The starting design is a nanobody that settles into no reliable position on its target, a glycolipid-binding protein from Bacteroidota. Every structure and every conclusion about binding here comes from computational prediction rather than measurement.

The target, possibly one domain of the full protein: MDPIIWKGILYHSLEYFNLIENRENYVVISKIIGSFENTAYFVSYQITIDKNWLVQNFTVEYEVNGKKSNLKGLKNGNSWNINDTDRPEFSDFKYIDISLTPFTNTLPINNLNLPEGQSSEINVIYINILEDKIIPVKQQYTKIGKSGYIYENIPKNFKAQISVDDSGLVENYPGLFEKVYYK

The starting nanobody: QVQLQESGGGLVQPGGSLRLSCAASGFRFEGAAMSWVRQAPGEGREWVSGINNSGDFTDYADSVKGRFTIARDNVKNTLYLLMDSLKSDDTAVYYCAKRSGFYIPFSSLEYYSWGQGTQVTVSS

Co-folded model of the target and the binder:
């Protein structure tokens, strides 16, 4: 697969993203450099995803103003282990959302496979890189055409229309991200 | 740096109307949810109303529902509060507030950046 480059508009950033298709799964590997306000950051992530676009495991290495952190997430049945600690608050969660990248929006877009006009509320493992926090959150996706989705956080203080390519990868996320390289 | 400057406060009689404005700068206004919060003399701060980044979802405290209208102009980077049918209990300093936290209800007072406030006094 050819790489994708996303430019962060809010987060003055560039992301170099690769999707690798294997027999049994997808593996995504990505690196982000950027800044937001007075914070410089580097993120390196890898996610293993089954053929239904459900996350099997992830690794996120990040550095925020020189402070390094590392997360390893493993799904075991219906439960999640993060950094060798069981996290029951994430039981039965299917999706992660890594801040600072549009990629993780692709996970529910492809897995839910919503009919046009339909909505779904989902539970998400939210990985907040800049604040170094991992919390459960709720989000809503609504399909609004062939390649368009409405994303809303809950409690609905943020809403955006996202466009995707034929693979469900984000092309435009107004005000946040845009694809600036695609072969 | 987030800068929020409120205006439009003043003295008004009960049953009267006021329009508050908040000029915003130092951040991407159309990407942020906004609220109005008030503080009456001797009391804590009370959330009044919130509006999402695009302006198509609004919410209100029960005490002002049906009387107050929140609005925003993303071209002029301005937040508004239209206040009708004012009561003496509405007397307070009114603050424009920018939401900075994610996944937190409008009515929670945490994770807001605040303006300096504008005084509204409802008195006969």
């Amino acid at each position: 697969m050819d790489p994708i480059i996303w430019k962060g508009i809010l987060y003055h950033s560039l992301e170099y993203f690769n999707l690798i298709e294997n027999r049994e799964n997808y593996v995504v590997i990505s690196k982000i450099i950027g800044s937001f306000e007075n914070t410089a950051y580097f993120v390196s992530y890898q996610i293993t995803i089954d053929k239904n676009w459900l996350v099997q495991n992830f690794t996120v290495e990040y550095e925020v103003n020189g402070k390094k952190s590392n997360l390893k997430g493993l799904k075991n049945g219906n439960s999640w282990n993060i950094n060798d600690t069981d996290r029951p608050e994430f039981s039965d969660f299917k999706y992660i959302d890594i801040s600072l990248t549009p990629f993780t929006n692709t996970l529910p877009i492809n897995n839910l496979n919503l009919p046009e006009g339909q909505s779904s509320e989902i539970n998400v493992i939210y990985i907040n890189i800049l604040e170094d926090k991992i919390i459960p959150v709720k989000q809503q996706y609504t399909k609004i055409g062939k390649s368009g989705y409405i994303y809303e956080n809950i409690p609905k203080n943020f809403k955006a229309q996202i466009s995707v390519d034929d693979s469900g990868l984000v092309e435009n996320y107004p005000g946040l991200f845009e694809k600036v390289y695609y072969k | 740096q987030v800068q929020l400057q409120e205006s439009g406060g003043g003295l008004v009689q009960p049953g009267g109307s006021l329009r508050l404005s908040c000029a915003a700068s130092g951040f991407r206004f159309e990407g942020a949810a906004m609220s109005w919060v008030r503080q009456a003399p001797g009391e804590g701060r009370e959330w009044v109303s919130g509006i999402n980044n695009s302006g198509d979802f609004t919410d209100y405290a029960d005490s002002v529902k049906g009387r107050f209208t929140i609005a925003r102009d993303n071209v002029k980077n301005t937040l508004y509060l239209l206040m009708d049918s004012l009561k003496s209990d509405d007397t307070a300093v009114y603050y424009c507030a920018k939401r900075s936290g994610f996944y937190i209800p409008f009515s929670s007072l945490e994770y807001y950046s605040w303006g300096q406030g504008t005084q509204v006094t409802v008195s006969s």

Residues are numbered sequentially along each chain, not by an antibody scheme. Each variant carries one or more swaps and is compared with the template, the best design up to that point.

Judged against the starting design, the Asn53→Tyr variant has a looser predicted hold on the target. The swap replaces a small amide in the binder's CDR2 with a large aromatic ring. Neither version docks in a dependable way, so there are no contacts to explain the difference. Asn53 stays.

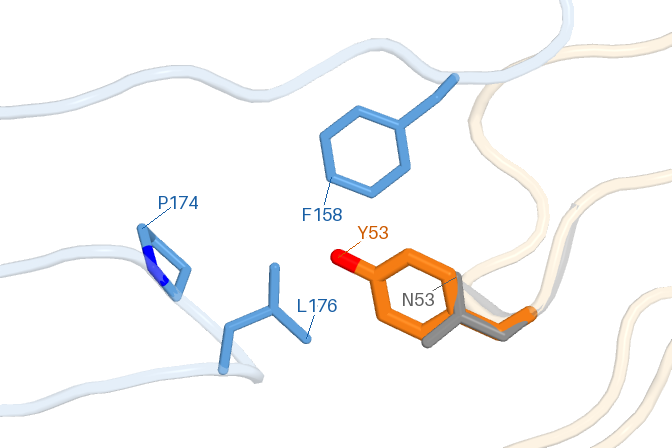
Asn53→Tyr, with the old binder laid onto the new pose, the old side chain in gray, the new one in orange and target Phe158, Pro174 and Leu176 in blue. Throughout, dashed lines are the polar contacts of just the one model drawn; the text counts only contacts that most of the models share.

The Tyr103→Leu variant is predicted to bind the target worse. This CDR3 position gives up its ring and hydroxyl for a branched aliphatic side chain. The binder's placement is uncertain both before and after, which leaves the cause open, and the starting design remains the template.

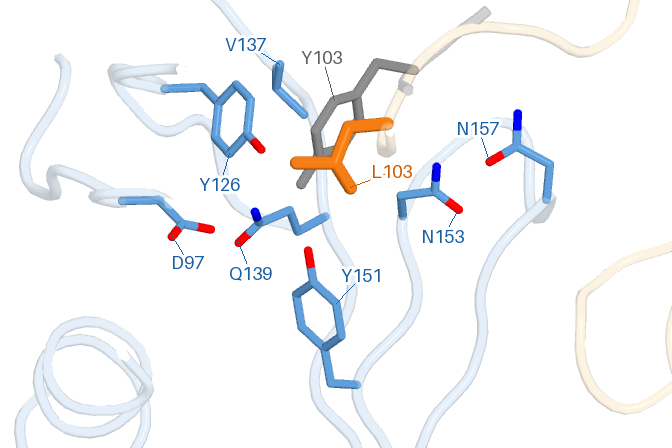
Tyr103→Leu, shown with target residues including Tyr126, Val137, Gln139 and Tyr151.

Introduced into CDR1, Gly31→Leu gives a computed affinity that is greatly improved. The binder now adopts a well-defined pose, with Leu31 resting against target Leu10, Gly175 and Leu176. Glycine has no side chain to offer this nonpolar patch. Leucine probably anchors the loop by burying that surface, and may also make the backbone less flexible. This variant becomes the template.

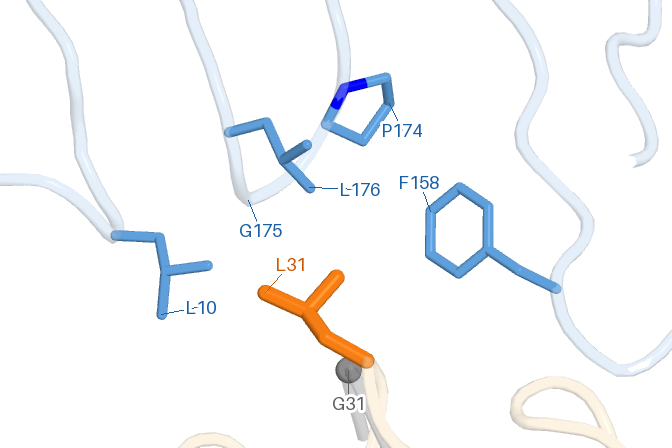
Gly31→Leu, shown with target Leu10, Phe158, Pro174, Gly175 and Leu176.

With Leu31→Ile and Asn53→Val together, the modelled hold is far looser than the template's. In the template, Leu31 covers its nonpolar patch, while Asn53 lies against target Phe158 and hydrogen-bonds to the backbone of target Lys159. The variant can no longer be placed with confidence. Both new side chains branch close to the backbone, which may fit poorly, and valine has no polar group to offer. Either swap could be responsible, and neither is kept.

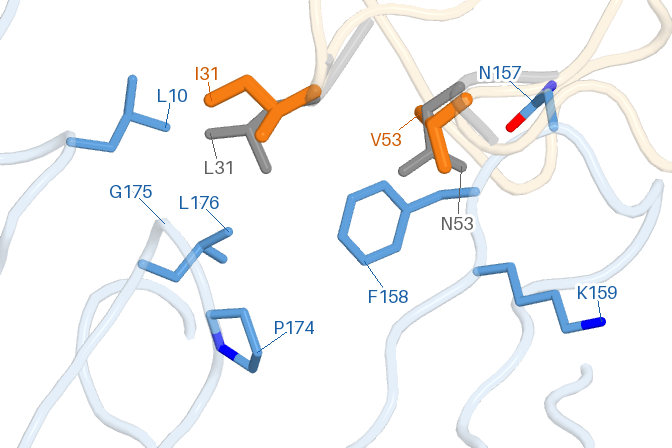
Leu31→Ile and Asn53→Val, with the variant laid onto the earlier pose beside target residues including Leu10, Phe158, Lys159 and Leu176.

The Phe106→Ser variant is expected to bind much worse. The CDR3 phenylalanine leans on target Asn157, whereas serine makes no lasting contact. The loss spreads along the loop: binder Tyr103 stops packing against target Gln139, and the backbone of binder Ile104 loses its hydrogen bond to target Asn157. This suggests that the ring also braces its CDR3 neighbours in position. Phe106 stays.

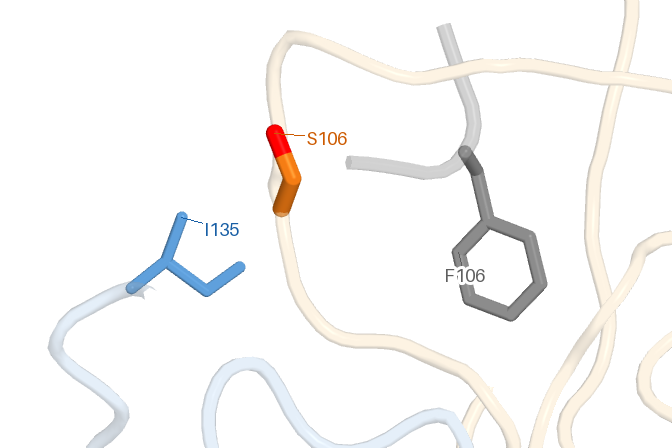
Phe106→Ser, with the old binder laid onto the new pose and target Ile135 drawn.

Introduced together, Phe57→Thr and Tyr103→Phe leave the predicted affinity about the same. In CDR2, Phe57 lies against target Lys156, which threonine only grazes. In CDR3, Phe103 keeps the tyrosine's packing against target Tyr126, Val137, Gln139 and Asn153, but loses the hydrogen bonds to Gln139 and Tyr151. Binder Pro105 also gains contact with target Pro155. The ring at 103 may matter more than its hydroxyl, although the two swaps could be offsetting each other. The template is unchanged.

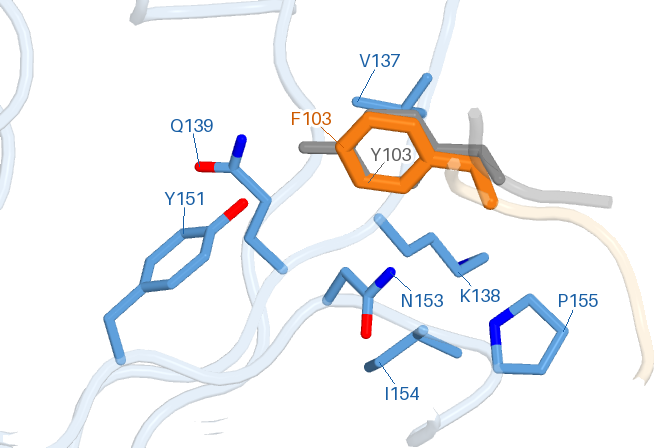
Tyr103→Phe, shown with target residues including Val137, Gln139, Tyr151 and Asn153.

Against the template, the Asp56→Gln variant's computed hold is far looser. Asp56 in CDR2 forms a salt bridge with target Lys159. Glutamine still reaches the lysine, but offers only a neutral hydrogen-bonding group. The likeliest reading is that the negative charge matters here, though the extra length may also cost something. Asp56 is retained.

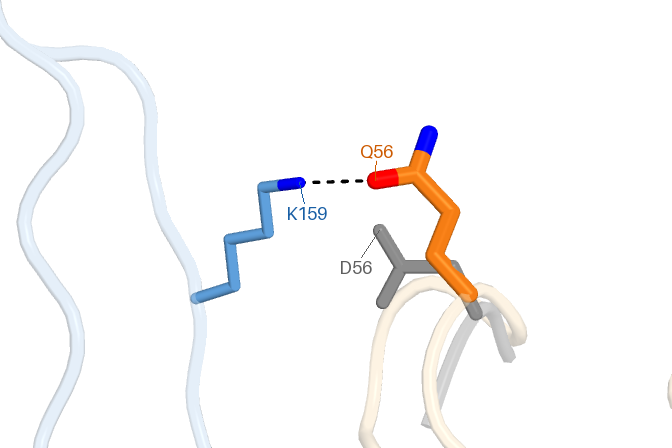
Asp56→Gln, shown with target Lys159.

The Ser54→Ile variant is predicted to bind the target better. Serine at this CDR2 position hardly reaches target Lys159, while isoleucine packs against it. A lysine has a long hydrocarbon stem beneath its charged tip, so a nonpolar neighbour can plausibly complement the salt bridge from binder Asp56. Ile54 joins Leu31 in the template.

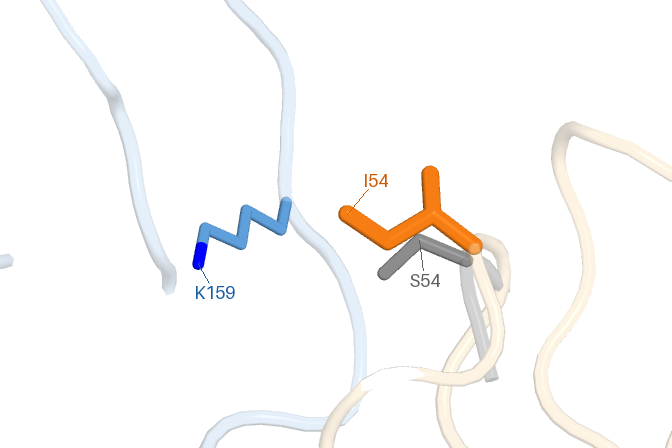
Ser54→Ile, shown with target Lys159.

Placed in CDR3, Tyr103→Asn and Phe106→Asp give a modelled affinity that is severely compromised. Tyr103 packs against target Tyr126, Val137 and Asn153 and hydrogen-bonds to Gln139 and Tyr151, but asparagine keeps only the Tyr126 contact. Asp106 finds no stable partner, where phenylalanine rests on target Asn157. The backbones of binder Phe102 and Ile104 also lose their hydrogen bonds to Asn157. New packing, of binder Phe102 on target Leu176 and binder Pro105 on target Val137, does not compensate. The loop appears to shift without these rings, and both swaps are dropped.

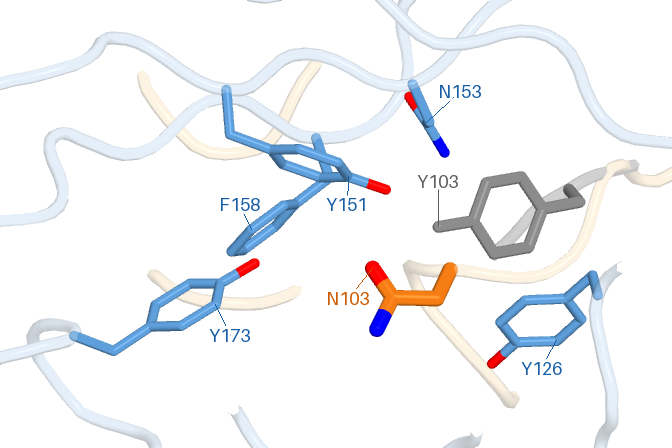
Tyr103→Asn, with the old binder laid onto the new pose beside target residues including Tyr126, Tyr151 and Asn153.

With Phe57→Asn and Tyr111→Lys, the predicted hold is firmer than the template's. Position 57 trades packing against target Lys156 for a hydrogen bond to that residue's backbone. In CDR3, Tyr111 has no consistent contact, whereas lysine forms a salt bridge with Glu131 in a target helix. Elsewhere, binder Arg28 comes to rest on target Leu10, and the backbone of binder Phe102 loses hydrogen bonds to target Asn153 and Asn157. Either new polar contact could explain the gain, and their shares cannot be separated. Both swaps enter the template.

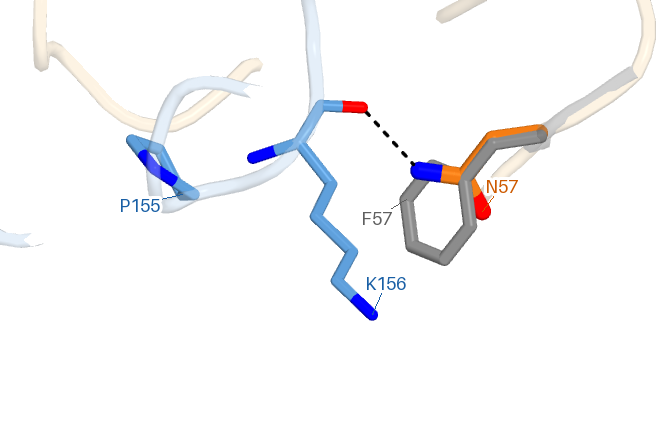
Phe57→Asn, shown with target Pro155 and Lys156.

The variant carrying Ile54→Glu and Tyr103→Ile is computed to bind worse. Glu54 still lies against target Lys159, but no salt bridge appears despite the opposite charges. Ile103 touches target Ile135 and Val137, giving up the tyrosine's packing with Tyr126 and Asn153 and its hydrogen bonds to Gln139 and Tyr151. The backbone bonds from binder Phe102 to target Asn153 and Asn157 return without rescuing the variant. The lost tyrosine contacts are a plausible cause, but Glu54 may contribute. Neither swap is carried forward.

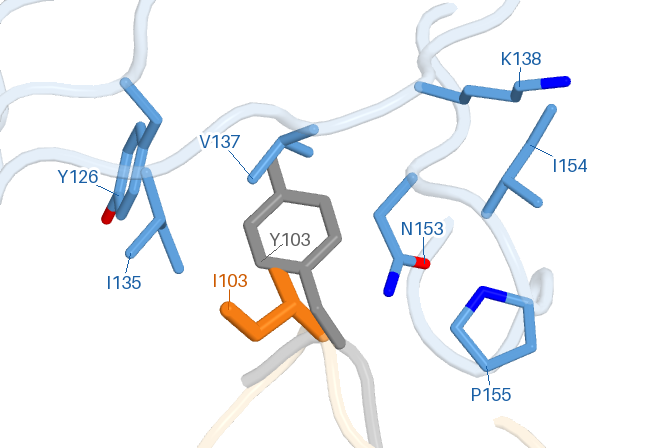
Tyr103→Ile, shown with target residues including Tyr126, Ile135, Val137 and Asn153.

Introduced alone, Tyr103→Val lowers the expected affinity. Of the tyrosine's partners on the target, valine retains only Val137, and the hydrogen bonds are gone. With no second swap to confuse the comparison, this suggests that being nonpolar is not enough, and that the site favors the reach and flat face of an aromatic ring. Tyr103 stays.

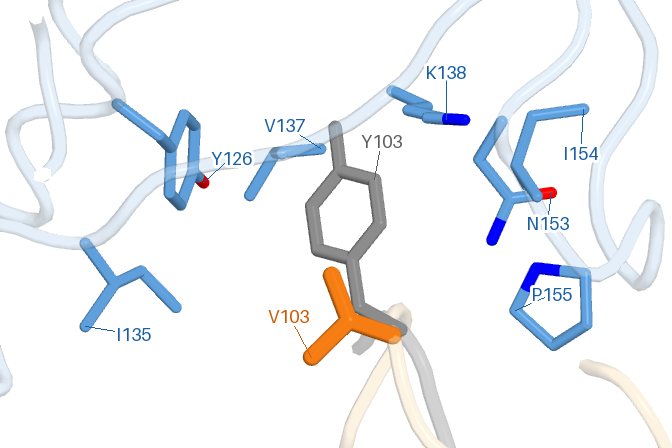
Tyr103→Val, shown with target residues including Tyr126, Ile135, Val137 and Asn153.

Judged against the template, the Asn52→Ile variant's modelled hold is far looser. Asn52 in CDR2 sits against target Asn157, while isoleucine touches the whole target stretch from Lys156 to Lys159. However, neighbouring binder Asn53 loses its backbone-to-backbone hydrogen bond with target Asn157. The branched side chain may wedge the two backbones apart, so that wider contact comes with a poorer fit. Asn52 is retained.

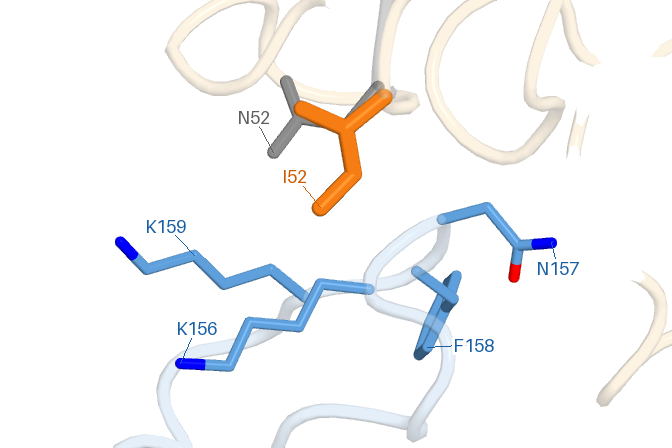
Asn52→Ile, shown with target Lys156, Asn157, Phe158 and Lys159.

The variant with Asn53→Tyr and Pro105→Gly is predicted to bind much worse. In the template, Asn53 pairs its backbone with that of target Asn157, lies against Phe158 and hydrogen-bonds to the Lys159 backbone, while binder Pro105 rests on target Pro155. After the swaps, no trustworthy pose remains. Tyrosine may be too bulky at 53, in keeping with its poorer showing in the starting design, and glycine may slacken CDR3. The template keeps both of its residues.

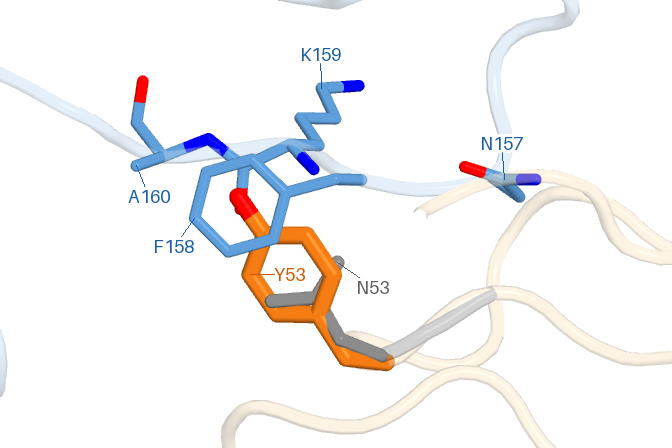
Asn53→Tyr, with the variant laid onto the earlier pose beside target Asn157, Phe158, Lys159 and Ala160.

Introduced together, Arg28→Lys and Asn53→Asp give a computed affinity that is reduced. Lys28 in CDR1 touches target Leu10 as arginine does, and Asp53 preserves the asparagine's contacts with target Asn157, Phe158 and Lys159. The backbone of binder Phe102 even regains a hydrogen bond to target Asn153. These contacts do not explain the decline, though a cost for partly burying a charge at 53 is one possibility. Neither swap is kept.

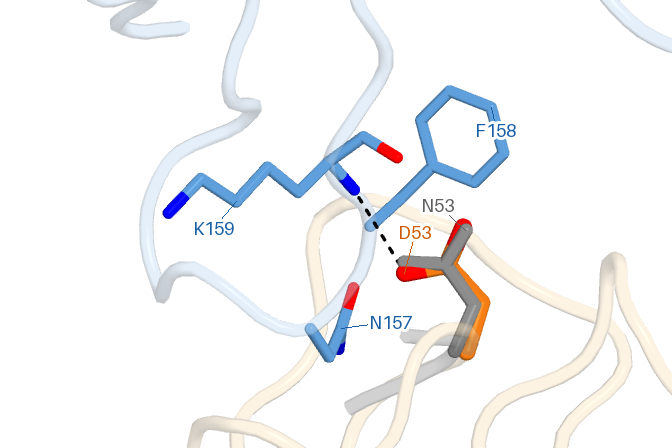
Asn53→Asp, shown with target Asn157, Phe158 and Lys159.

The best design of the series carries Gly31→Leu, Ser54→Ile, Phe57→Asn and Tyr111→Lys. It has a confidently modelled interface and is predicted to bind far better than the start.

Its sequence: QVQLQESGGGLVQPGGSLRLSCAASGFRFELAAMSWVRQAPGEGREWVSGINNIGDNTDYADSVKGRFTIARDNVKNTLYLLMDSLKSDDTAVYYCAKRSGFYIPFSSLEKYSWGQGTQVTVSS

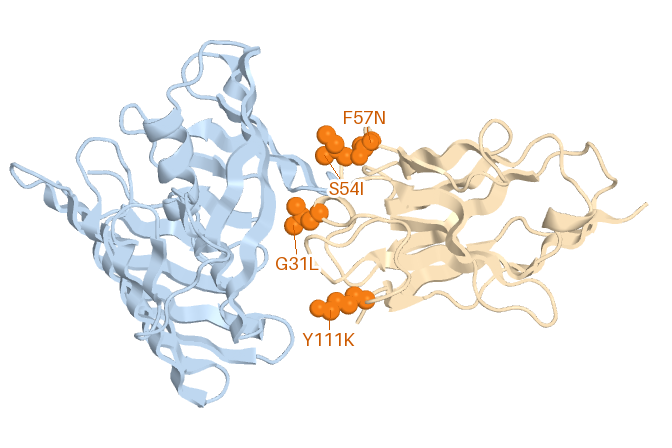
The whole final complex, with the target in pale blue, the binder in pale orange and the side chains that differ from the start as orange spheres.

Against this target, the predictions favor a nonpolar anchor in CDR1, with leucine at 31 covering target Leu10, Gly175 and Leu176. Along the target loop and strand from Lys156 to Lys159, they favor a closely fitting CDR2: small, neutral amides at 52 and 53, and both a hydrophobic side chain at 54 and a negative charge at 56 to engage target Lys159. In CDR3 they favor aromatic rings at 103, spanning target Tyr126, Val137 and Asn153, and at 106, against target Asn157. Between these, the binder's Ile104 backbone bonds to target Asn157 and its Pro105 meets target Pro155. A hydrogen-bonding side chain at 57 and a positive charge at 111, facing target Glu131, are supported as a pair.

The predictions argue against shrinking the rings at 103 and 106, neutralizing 56, or putting bulky or branched hydrophobic side chains at 52 and 53. Extra contacts are a poor trade in these models when they come with the loss of the backbone hydrogen bonds from binder Asn53 or Ile104 to target Asn157.